Scientist: How does an antibody grip a surface where greasy side chains sit among charges of both signs? That is the problem posed by this site on a TusA family sulfurtransferase.

The target sequence is: MTSSSPSSSPPTSSSPGDELDIRGEVCPFTFVRTKLALESLPMGSVLRVITDHEPASRNIPRSATEWGQEVVAVAPLSPGIWAIDLRKRVR

The starting antibody Fv is: VH: EVQLVESGGSVVQPGRALRLSCAASGITSDDTLLYWVRQAPGKGLEWLGVIIVGTGTTYYADSVKGRFTISRDNSKNTLYLQMNSLRIEDTAVYYCAKLGGDDGSYTTGLDVWGQGTTVTVSS VL: QSVLTQPRSVSGSPGQSVTISCTGTSSDVAGLYLVSWYQQHPGKAPKFMIYDADKRPSGVPDRFSGSKSGNTASLIISGLQAEDEADYYCSSSISSRTYVFGGGTQLTVL

This is the structural model for those sequences.
């Protein structure tokens, strides 16, 4: 599956503070960890979340949208591993 | 509705082993986390460990690691706490409890508790 | 490992309000965002009272509320009633690998 919405591309830059690796974690802590990480970033930042928990690839985007953040992309990185890119739109 | 019922508590001598059971009904999600928590007489609540229903993965508090083991039966309706090399300080009421948020919500508290089973370790 | 500190005891009169604090170290501040509170009467299992610092499960009276500021979470009980006399515990976790309780607070209603 390729990432992106129809009108946008995934961001190309990443720094250690803009990537969260939560492999080994399960719901509800997958979103808990994501929320805490995104809250620590400046407005407009993009956080890449790496997970090996398949339900999180659906649950994190849903919960981020309900929270008011932007889901930039959801894409497999390799078998059993997903990347979820979120842009901070609300505090 | 989720219900948890502990059993197997008894009076045992130090150095012995004991297995507690927690009958868990109404669990519908593989993401469910089930905990053992104990409370010594007159003391506070102490988390002992967790099992993730779908994977069987377990984690333990440092205070019991190596002595206590959490497991489930093949039917996945019963949770066990195997306690080896029991000590007087293991005297407590033992609870099993369910972490909320296993339906995709992000509730992070222990929303269902059993009534507890009492273990007394004495000579 | 994180430590959650609660006062050993608090008291209040019927109809008054009391606040029970739960204080963590700086490393616990993120976990305090997700604080839960439990009520325990003698001989009974704990009862789930507050989650996510300030949310009430269904069936918990609205005179129980929660808040968080800095490294301290608070359980606020307004309109105290005799049956509120119990022990109260906070808890926190940000990971499937651990769970931490505060030491507990004994509430006396005078």
């Amino acid at each position: 599956m390729t990432s992106s919405s129809p009108s946008s591309s995934p961001p190309t830059s990443s720094s250690p503070g803009d990537e969260l690796d939560i492999r080994g974690e399960v719901c509800p802590f997958t979103f808990v960890r994501t929320k805490l990480a995104l809250e620590s970033l400046p407005m407009g930042s993009v956080l890449r979340v790496i997970t090996d928990h398949e339900p999180a690839s659906r649950n994190i985007p849903r919960s981020a949208t309900e929270w008011g953040q932007e889901v930039v992309a959801v894409a497999p990185l390799s078998p059993g591993i997903w990347a979820i890119d979120l842009r901070k739109r609300v505090r | 509705e989720v219900q948890l019922v502990e059993s197997g508590g008894s009076v045992v001598q130090p150095g012995r082993a004991l297995r507690l059971s927690c009958a868990a009904s109404g669990i519908t999600s593989d993401d469910t986390l089930l905990y053992w928590v104990r409370q010594a007489p007159g003391k506070g609540l102490e988390w002992l460990g967790v099992i993730i229903v779908g994977t069987g993965t377990t984690y333990y508090a440092d205070s019991v690691k190596g002595r206590f083991t959490i497991s489930r039966d093949n039917s996945k309706n019963t949770l066990y706490l195997q306690m080896n090399s029991l000590r007087i300080e293991d005297t407590a009421v033992y609870y099993c409890a369910k972490l909320g948020g296993d339906d995709g919500s992000y509730t992070t508290g222990l929303d269902v508790w059993g009534q507890g089973t009492t273990v007394t370790v004495s000579s | 490992q994180s430590v959650l500190t609660q006062p050993r005891s608090v008291s209040g009169s019927p109809g008054q309000s009391v606040t029970i604090s739960c204080t963590g170290t700086s490393s616990d501040v993120a976990g305090l965002y997700l604080v839960s509170w439990y009520q325990q009467h003698p001989g009974k299992a704990p009862k789930f009272m507050i989650y996510d610092a300030d949310k009430r499960p269904s069936g918990v009276p609205d005179r129980f509320s929660g808040s968080k500021s800095g490294n301290t979470a608070s359980l606020i009980i307004s309109g105290l009633q005799a049956e509120d006399e119990a022990d109260y515990y906070c808890s926190s976790s940000i990971s499937s690998r651990t769970y931490v309780f505060g030491g507990g607070t004994q509430l006396t209603v005078l």

Colleague: It has to cover the hydrophobic groups without stranding the charged ones. A helix presents Pro28, Phe29, Val32 and Leu36 alongside Arg33, Lys35 and Glu39, and the preceding loop carries Glu25 and Val26. Target residues have no prefix, H: and L: mark the heavy and light chains, and numbering is sequential along each. All structures and binding effects here are computed estimates, untested by experiment.

Scientist: What comes of H:Asp31→Glu + L:Ser96→Val, in CDR-H1 and CDR-L3?

Colleague: The modelled interface improves, making this the current lead. H:Glu31 gives up the aspartate's hydrogen bond to His53 and only grazes the target. L:Val96 loses serine's side-chain hydrogen bond to Glu25 but keeps the backbone one, and packs against Val26 as well as Phe29. That extra hydrophobic contact may outweigh the lost bonds.

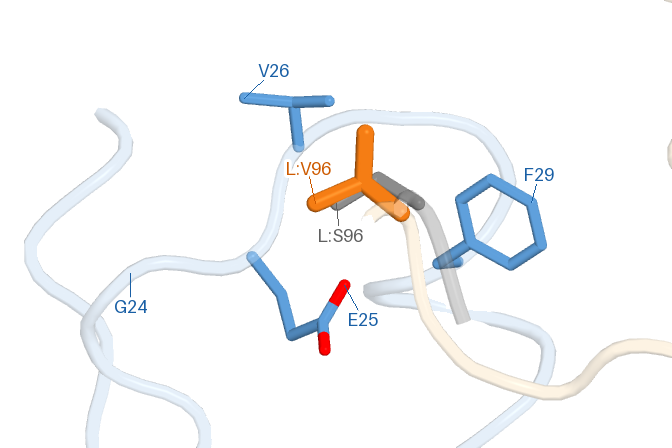
L:Ser96→Val near Glu25, Val26 and Phe29, with the old side chain gray, the new one orange and target residues blue. Only one of the repeated predictions is pictured each time, with dashes for its possible hydrogen bonds; the description keeps to bonds found in a majority of the models.

Scientist: And H:Thr107→Ala in CDR-H3 + L:Ser93→Phe in CDR-L3?

Colleague: Predicted affinity falls sharply. H:Ala107 loses a faint touch on Pro28. L:Phe93 lies against Phe29, as serine did, but two other light-chain contacts, with Arg33 and Leu36, disappear. The ring may crowd its neighbours.

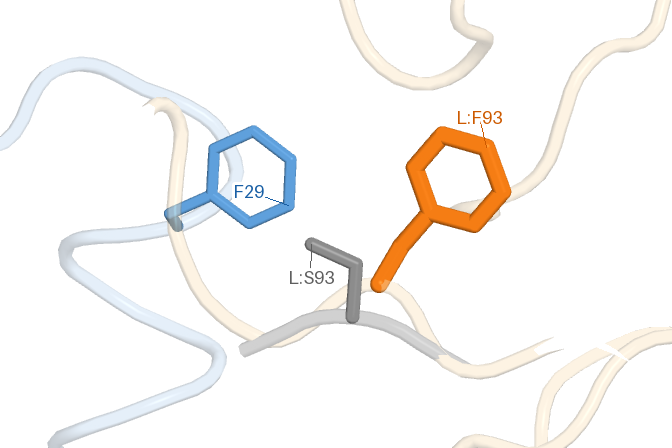
L:Ser93→Phe beside target Phe29.

Scientist: What about H:Leu33→Ser in CDR-H1 + L:Ser95→Pro in CDR-L3?

Colleague: This is expected to be a much weaker binder. H:Leu33 covered Val26 and Phe29, and L:Ser95 hydrogen-bonded to Glu25. The variant cannot be placed reliably, so its contacts are unknown, but serine offers little hydrophobic surface and proline has no hydrogen bond donor.

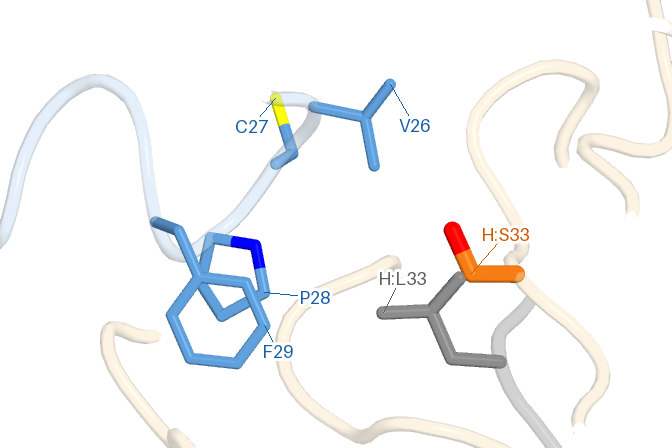
H:Leu33→Ser with target Val26, Pro28 and Phe29.

Scientist: How does L:Tyr33→Lys + L:Leu34→Phe fare, both in CDR-L1?

Colleague: It is predicted to strengthen binding and becomes the current lead. L:Lys33 keeps tyrosine's packing on Leu36 and adds a salt bridge to Glu39. L:Phe34 spans Val32 and Leu36, where leucine reached only Val32. Charge pairing and broader hydrophobic cover could both contribute.

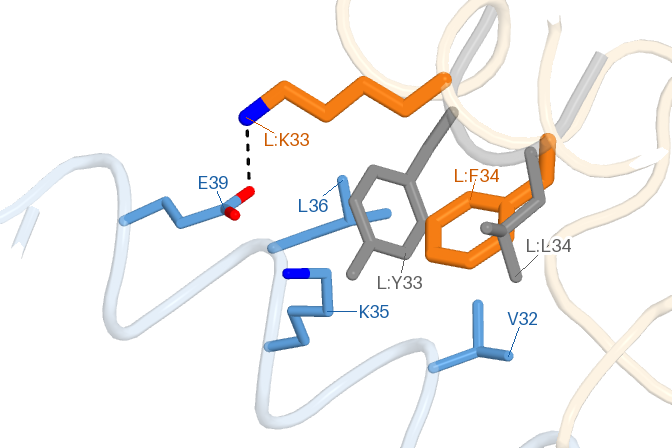
L:Tyr33→Lys + L:Leu34→Phe facing Val32, Lys35, Leu36 and Glu39.

Scientist: Suppose that charge is reversed, with H:Thr107→Ser + L:Lys33→Glu?

Colleague: Predicted affinity rises, and both mutations are carried forward. L:Glu33 bridges to Lys35 and still rests on Leu36, though it sits near the like-charged Glu39. With opposite charges on successive helical turns, either sign finds a partner. H:Ser107 only brushes Pro28 and Val32, and the contacts don't settle why this pair comes out ahead.

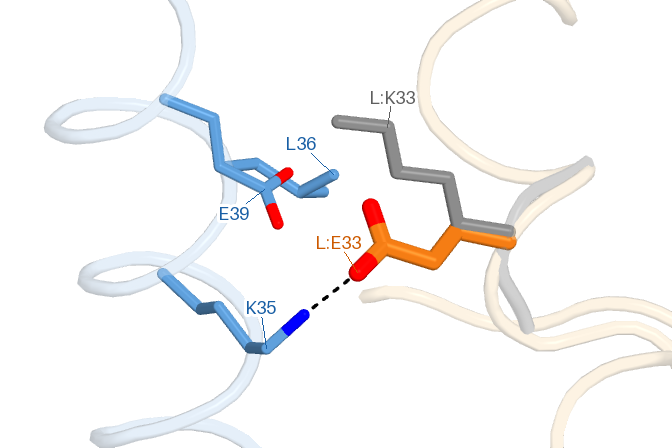
L:Lys33→Glu among Lys35, Leu36 and Glu39.

Scientist: What happens with L:Ser93→Met + L:Ile94→Phe, neighbours in CDR-L3?

Colleague: The modelled interface deteriorates badly. L:Met93 retains the Phe29 contact. L:Ile94 nestled against Val32, Arg33 and Leu36, whereas phenylalanine only skims the helix. A flat ring may fit this spot less well than a compact, branched chain.

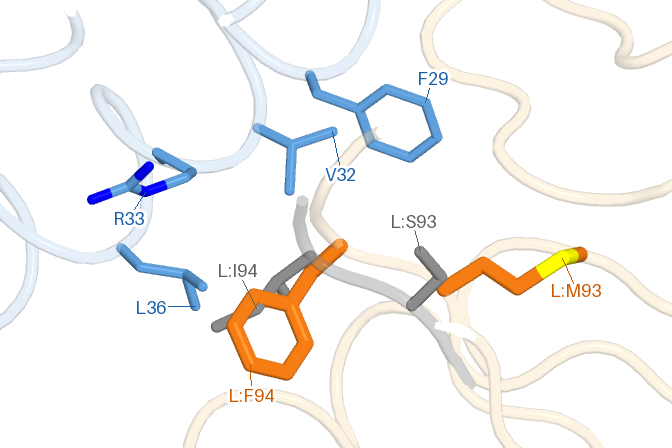
L:Ser93→Met + L:Ile94→Phe near Phe29, Val32, Arg33 and Leu36.

Scientist: And H:Leu99→Phe in CDR-H3 + L:Arg97→Lys in CDR-L3?

Colleague: That design is inferior by the score. H:Phe99 meets Pro28 and Phe29 as leucine did, but H:Thr108 comes off Phe29. L:Lys97 loses arginine's salt bridge to Glu25 and hardly reaches Gly24. The charge is unchanged, so arginine's length and forked tip may matter.

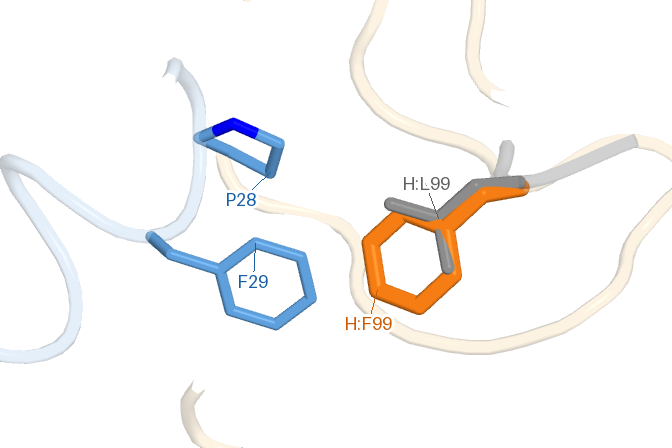
H:Leu99→Phe against Pro28 and Phe29.

Scientist: Where does H:Tyr59→Thr in CDR-H2 + L:Ser95→Asn leave things?

Colleague: It is predicted to weaken binding greatly. H:Tyr59 only grazed Gly24, and threonine makes no lasting contact. L:Asn95, although polar, fails to reproduce serine's hydrogen bond to Glu25, and L:Val96 stops packing on that glutamate. The donor's exact position may count.

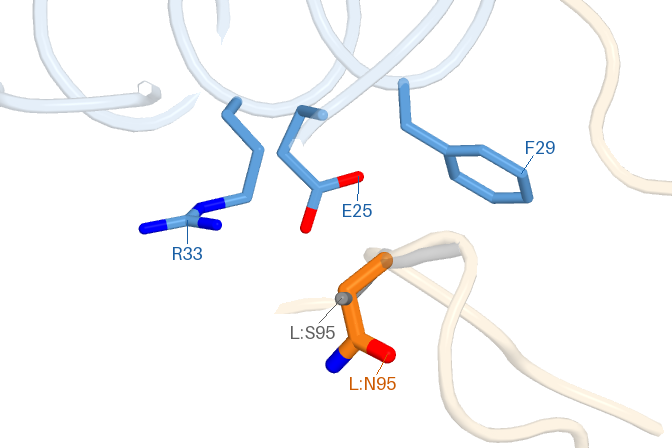
L:Ser95→Asn near Glu25, Phe29 and Arg33.

Scientist: What does H:Glu31→Tyr + L:Phe34→Leu do?

Colleague: Predicted affinity falls a long way. H:Glu31 packs on Pro55 in the current lead, and tyrosine adds His53. L:Leu34 still touches Val32 and Leu36, but L:Glu33 slips off Leu36 and L:Ile94 off Arg33. Phenylalanine may help seat the light chain, though the tyrosine could also be responsible.

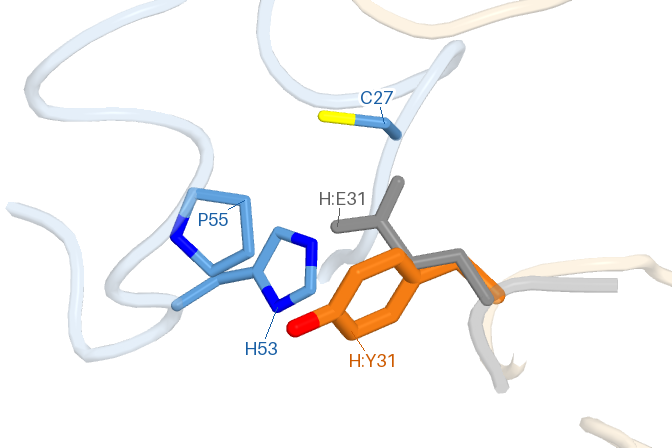
H:Glu31→Tyr beside Cys27, His53 and Pro55.

Scientist: And the same tyrosine in H:Glu31→Tyr + L:Ser95→Ala?

Colleague: The model expects a weaker binder. H:Tyr31 spreads over Cys27, His53 and Pro55, while L:Ala95 lacks the hydroxyl that bonded to Glu25. L:Glu33 again leaves Leu36, this time with L:Phe34 present, so that loss may trace to the tyrosine.

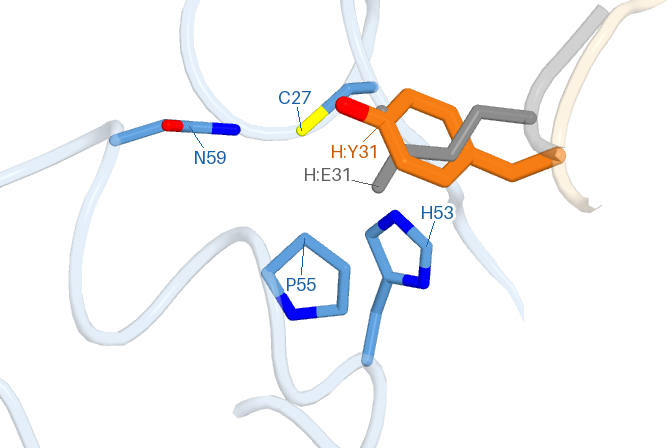
H:Glu31→Tyr with Cys27, His53, Pro55 and Asn59.

Scientist: How about H:Thr108→Met in CDR-H3 + L:Val96→Lys?

Colleague: By the score it is far inferior. H:Met108 extends threonine's Phe29 contact to Pro28 and Val32, and L:Lys96 forms a salt bridge with Glu25. However, valine's backbone hydrogen bond and Val26 packing vanish, as do the bond from L:Ser95 to Glu25 and the contact of H:Leu33 with Val26. The new contacts apparently cannot repay that loosened grip on the target loop.

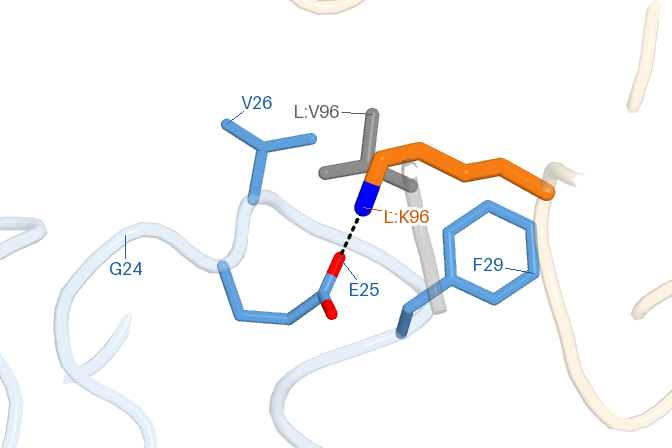
L:Val96→Lys near Glu25, Val26 and Phe29.

Scientist: What is the result of H:Leu99→Ile + L:Ser95→Lys?

Colleague: The modelled interface deteriorates markedly. H:Ile99 preserves the packing on Pro28 and Phe29. L:Lys95 loses the hydrogen bond and forms no salt bridge to Glu25 in exchange. It also brings a positive charge near Arg33, which may be unfavorable.

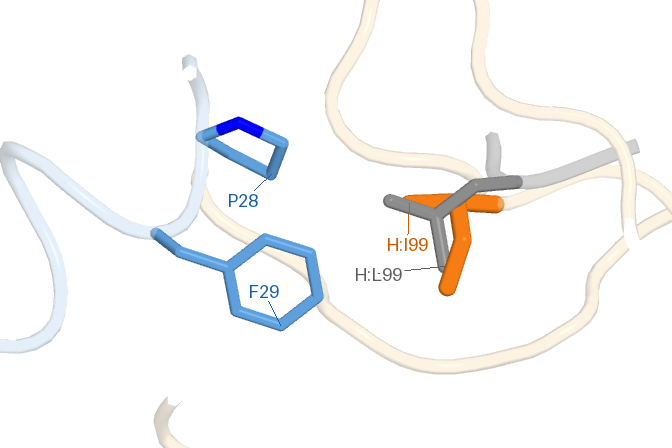
H:Leu99→Ile against Pro28 and Phe29.

Scientist: And L:Ala30→Ser in CDR-L1 + L:Ser95→Tyr?

Colleague: Binding is predicted to weaken substantially. L:Ser30 only brushes Leu36, like the alanine. L:Tyr95 leans on Arg33 instead of bonding to Glu25, and L:Ile94 loses its own Arg33 contact. Tyrosine's hydroxyl probably sits too far out to stand in for serine's.

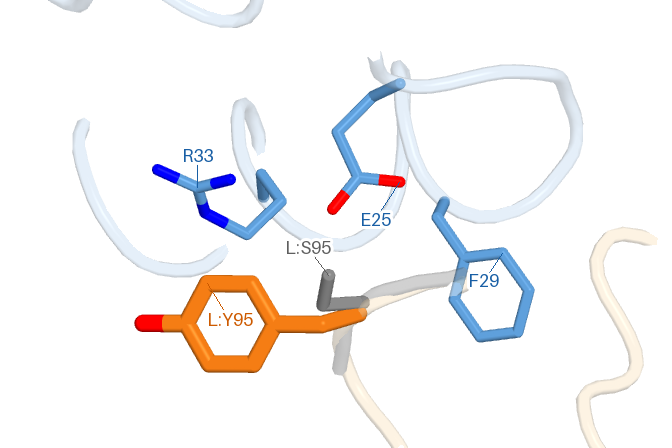
L:Ser95→Tyr with Glu25, Phe29 and Arg33.

Scientist: What follows from L:Ile94→Gln + L:Ser95→Val?

Colleague: A steep fall in predicted affinity. L:Gln94 keeps Val32 and Leu36 but drops Arg33, and sets a polar amide against hydrophobic side chains. L:Val95 packs on Arg33 but cannot hydrogen-bond through its side chain. Both mutations plausibly cost something.

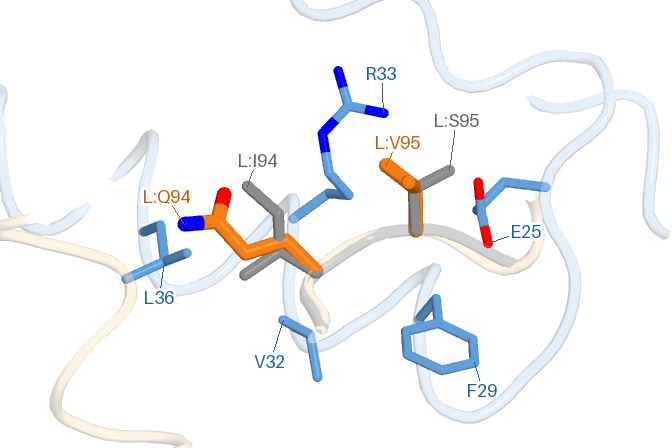
L:Ile94→Gln + L:Ser95→Val near Glu25, Val32, Arg33 and Leu36.

Scientist: How does H:Glu31→Asp + L:Val96→Thr compare?

Colleague: It is inferior to the current lead by the score. The shorter H:Asp31 only grazes Pro55. L:Thr96 gains hydrogen bonds to Glu25 and the Val26 backbone but gives up packing on Val26 and Phe29. As in the first round, hydrophobic cover may be worth more here than added hydrogen bonds, though position 31 changes both times too.

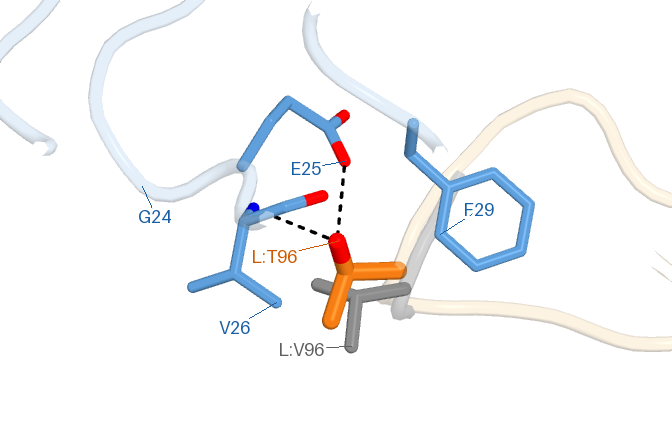
L:Val96→Thr beside Glu25, Val26 and Phe29.

Scientist: And H:Ser107→Leu + L:Ser93→Val?

Colleague: Predicted affinity falls. H:Leu107 gains nothing from its size, just skimming Pro28, and L:Val93 meets Phe29 as serine did. L:Arg97 now lies close to Arg33, and repulsion between them may contribute.

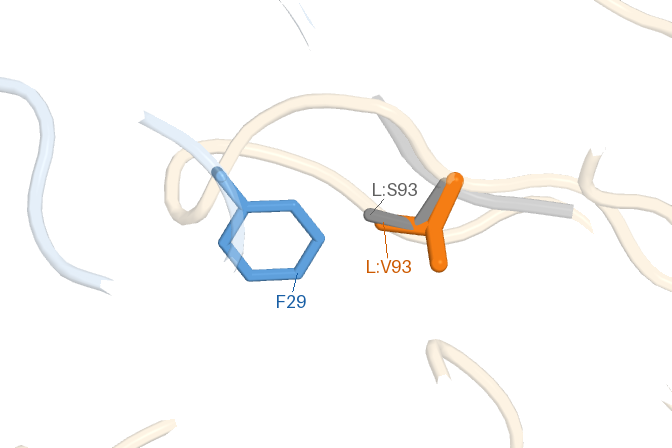
L:Ser93→Val beside target Phe29.

Scientist: What about H:Leu33→Tyr + L:Ser95→Arg?

Colleague: A far weaker binder is expected. No dependable binding arrangement emerges, so the new contacts cannot be read. Bulkier residues replace both the leucine over Val26 and Phe29 and the serine bonded to Glu25, and either might fit poorly.

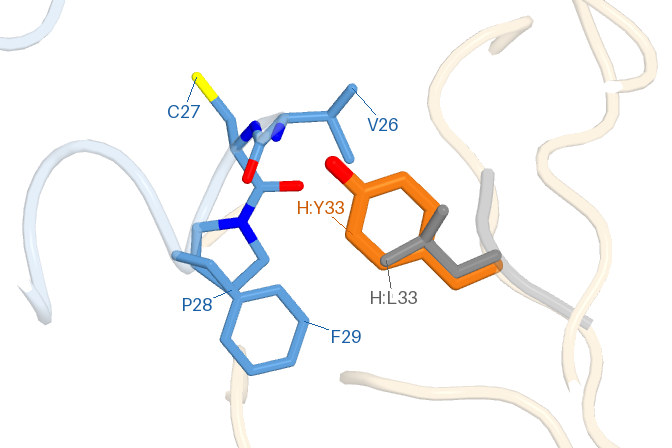
H:Leu33→Tyr, overlaid on the earlier design's pose, with Val26, Pro28 and Phe29.

Scientist: And H:Ser107→Thr + L:Ser93→Tyr?

Colleague: The modelled interface deteriorates severely. H:Thr107 holds no steady contact. L:Tyr93 keeps Phe29 and hydrogen-bonds to Glu25, but the antibody shifts. Although H:Tyr106 gains contacts, H:Leu33 leaves Phe29, H:Ile52 leaves Val26 and H:Leu99 leaves Pro28. The ring may be prying the heavy chain off the hydrophobic patch.

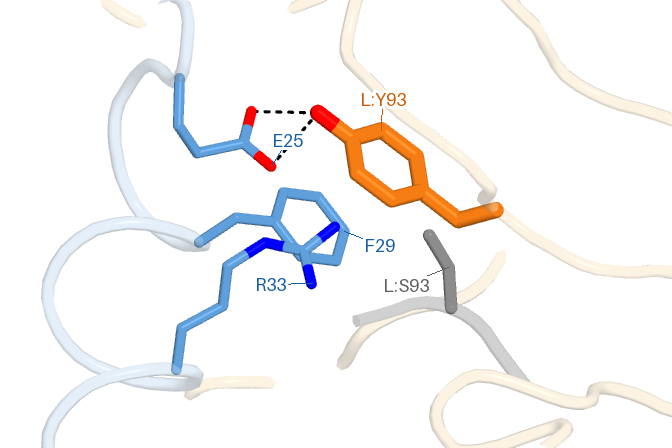
L:Ser93→Tyr near Glu25, Phe29 and Arg33.

Scientist: So which design is best overall?

Colleague: The lead from the fifth round, carrying H:Asp31→Glu + H:Thr107→Ser + L:Tyr33→Glu + L:Leu34→Phe + L:Ser96→Val. It is expected to be a much stronger binder than the starting antibody, and its interface is modelled with confidence.

Its sequence is: VH: EVQLVESGGSVVQPGRALRLSCAASGITSDETLLYWVRQAPGKGLEWLGVIIVGTGTTYYADSVKGRFTISRDNSKNTLYLQMNSLRIEDTAVYYCAKLGGDDGSYSTGLDVWGQGTTVTVSS VL: QSVLTQPRSVSGSPGQSVTISCTGTSSDVAGLEFVSWYQQHPGKAPKFMIYDADKRPSGVPDRFSGSKSGNTASLIISGLQAEDEADYYCSSSISVRTYVFGGGTQLTVL

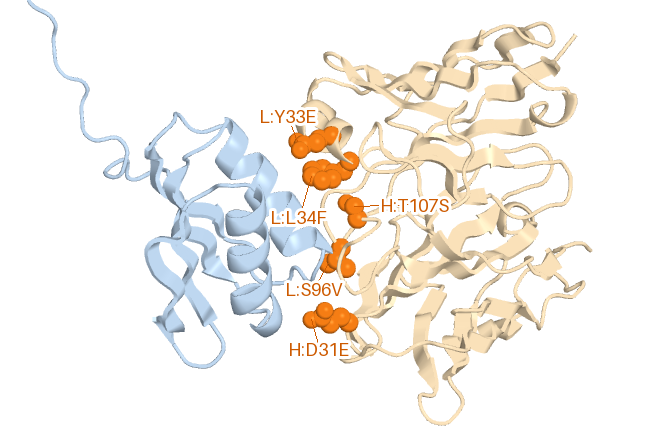
The whole final complex, with the target pale blue, the binder pale orange and side chains that differ from the start as orange spheres.

Scientist: What does this target want from a binder?

Colleague: Every round changes two residues, so individual preferences are inferences. The predictions favor moderately sized hydrophobic side chains over Val26, Pro28 and Phe29, supplied by H:Leu33, H:Ile52, H:Leu99 and L:Val96, with H:Thr108 alongside. Further along the helix, they favor branched L:Ile94 and aromatic L:Phe34 over Val32 and Leu36.

Glu25 is the polar anchor, held by the L:Ser95 hydroxyl, the L:Val96 backbone and the L:Arg97 salt bridge. At the edges, H:Glu31 rests on Pro55, and L:33 suits a charged side chain that also covers Leu36, with glutamate paired to Lys35 in the best design.

The predictions argue against enlarging L:Ser93, replacing L:Ser95 or H:Leu33, and trading the hydrophobic packing at L:94 or L:96 for polar groups. Above all, they disfavor winning a new contact at the expense of the existing hold on Glu25 and the hydrophobic patch beside it.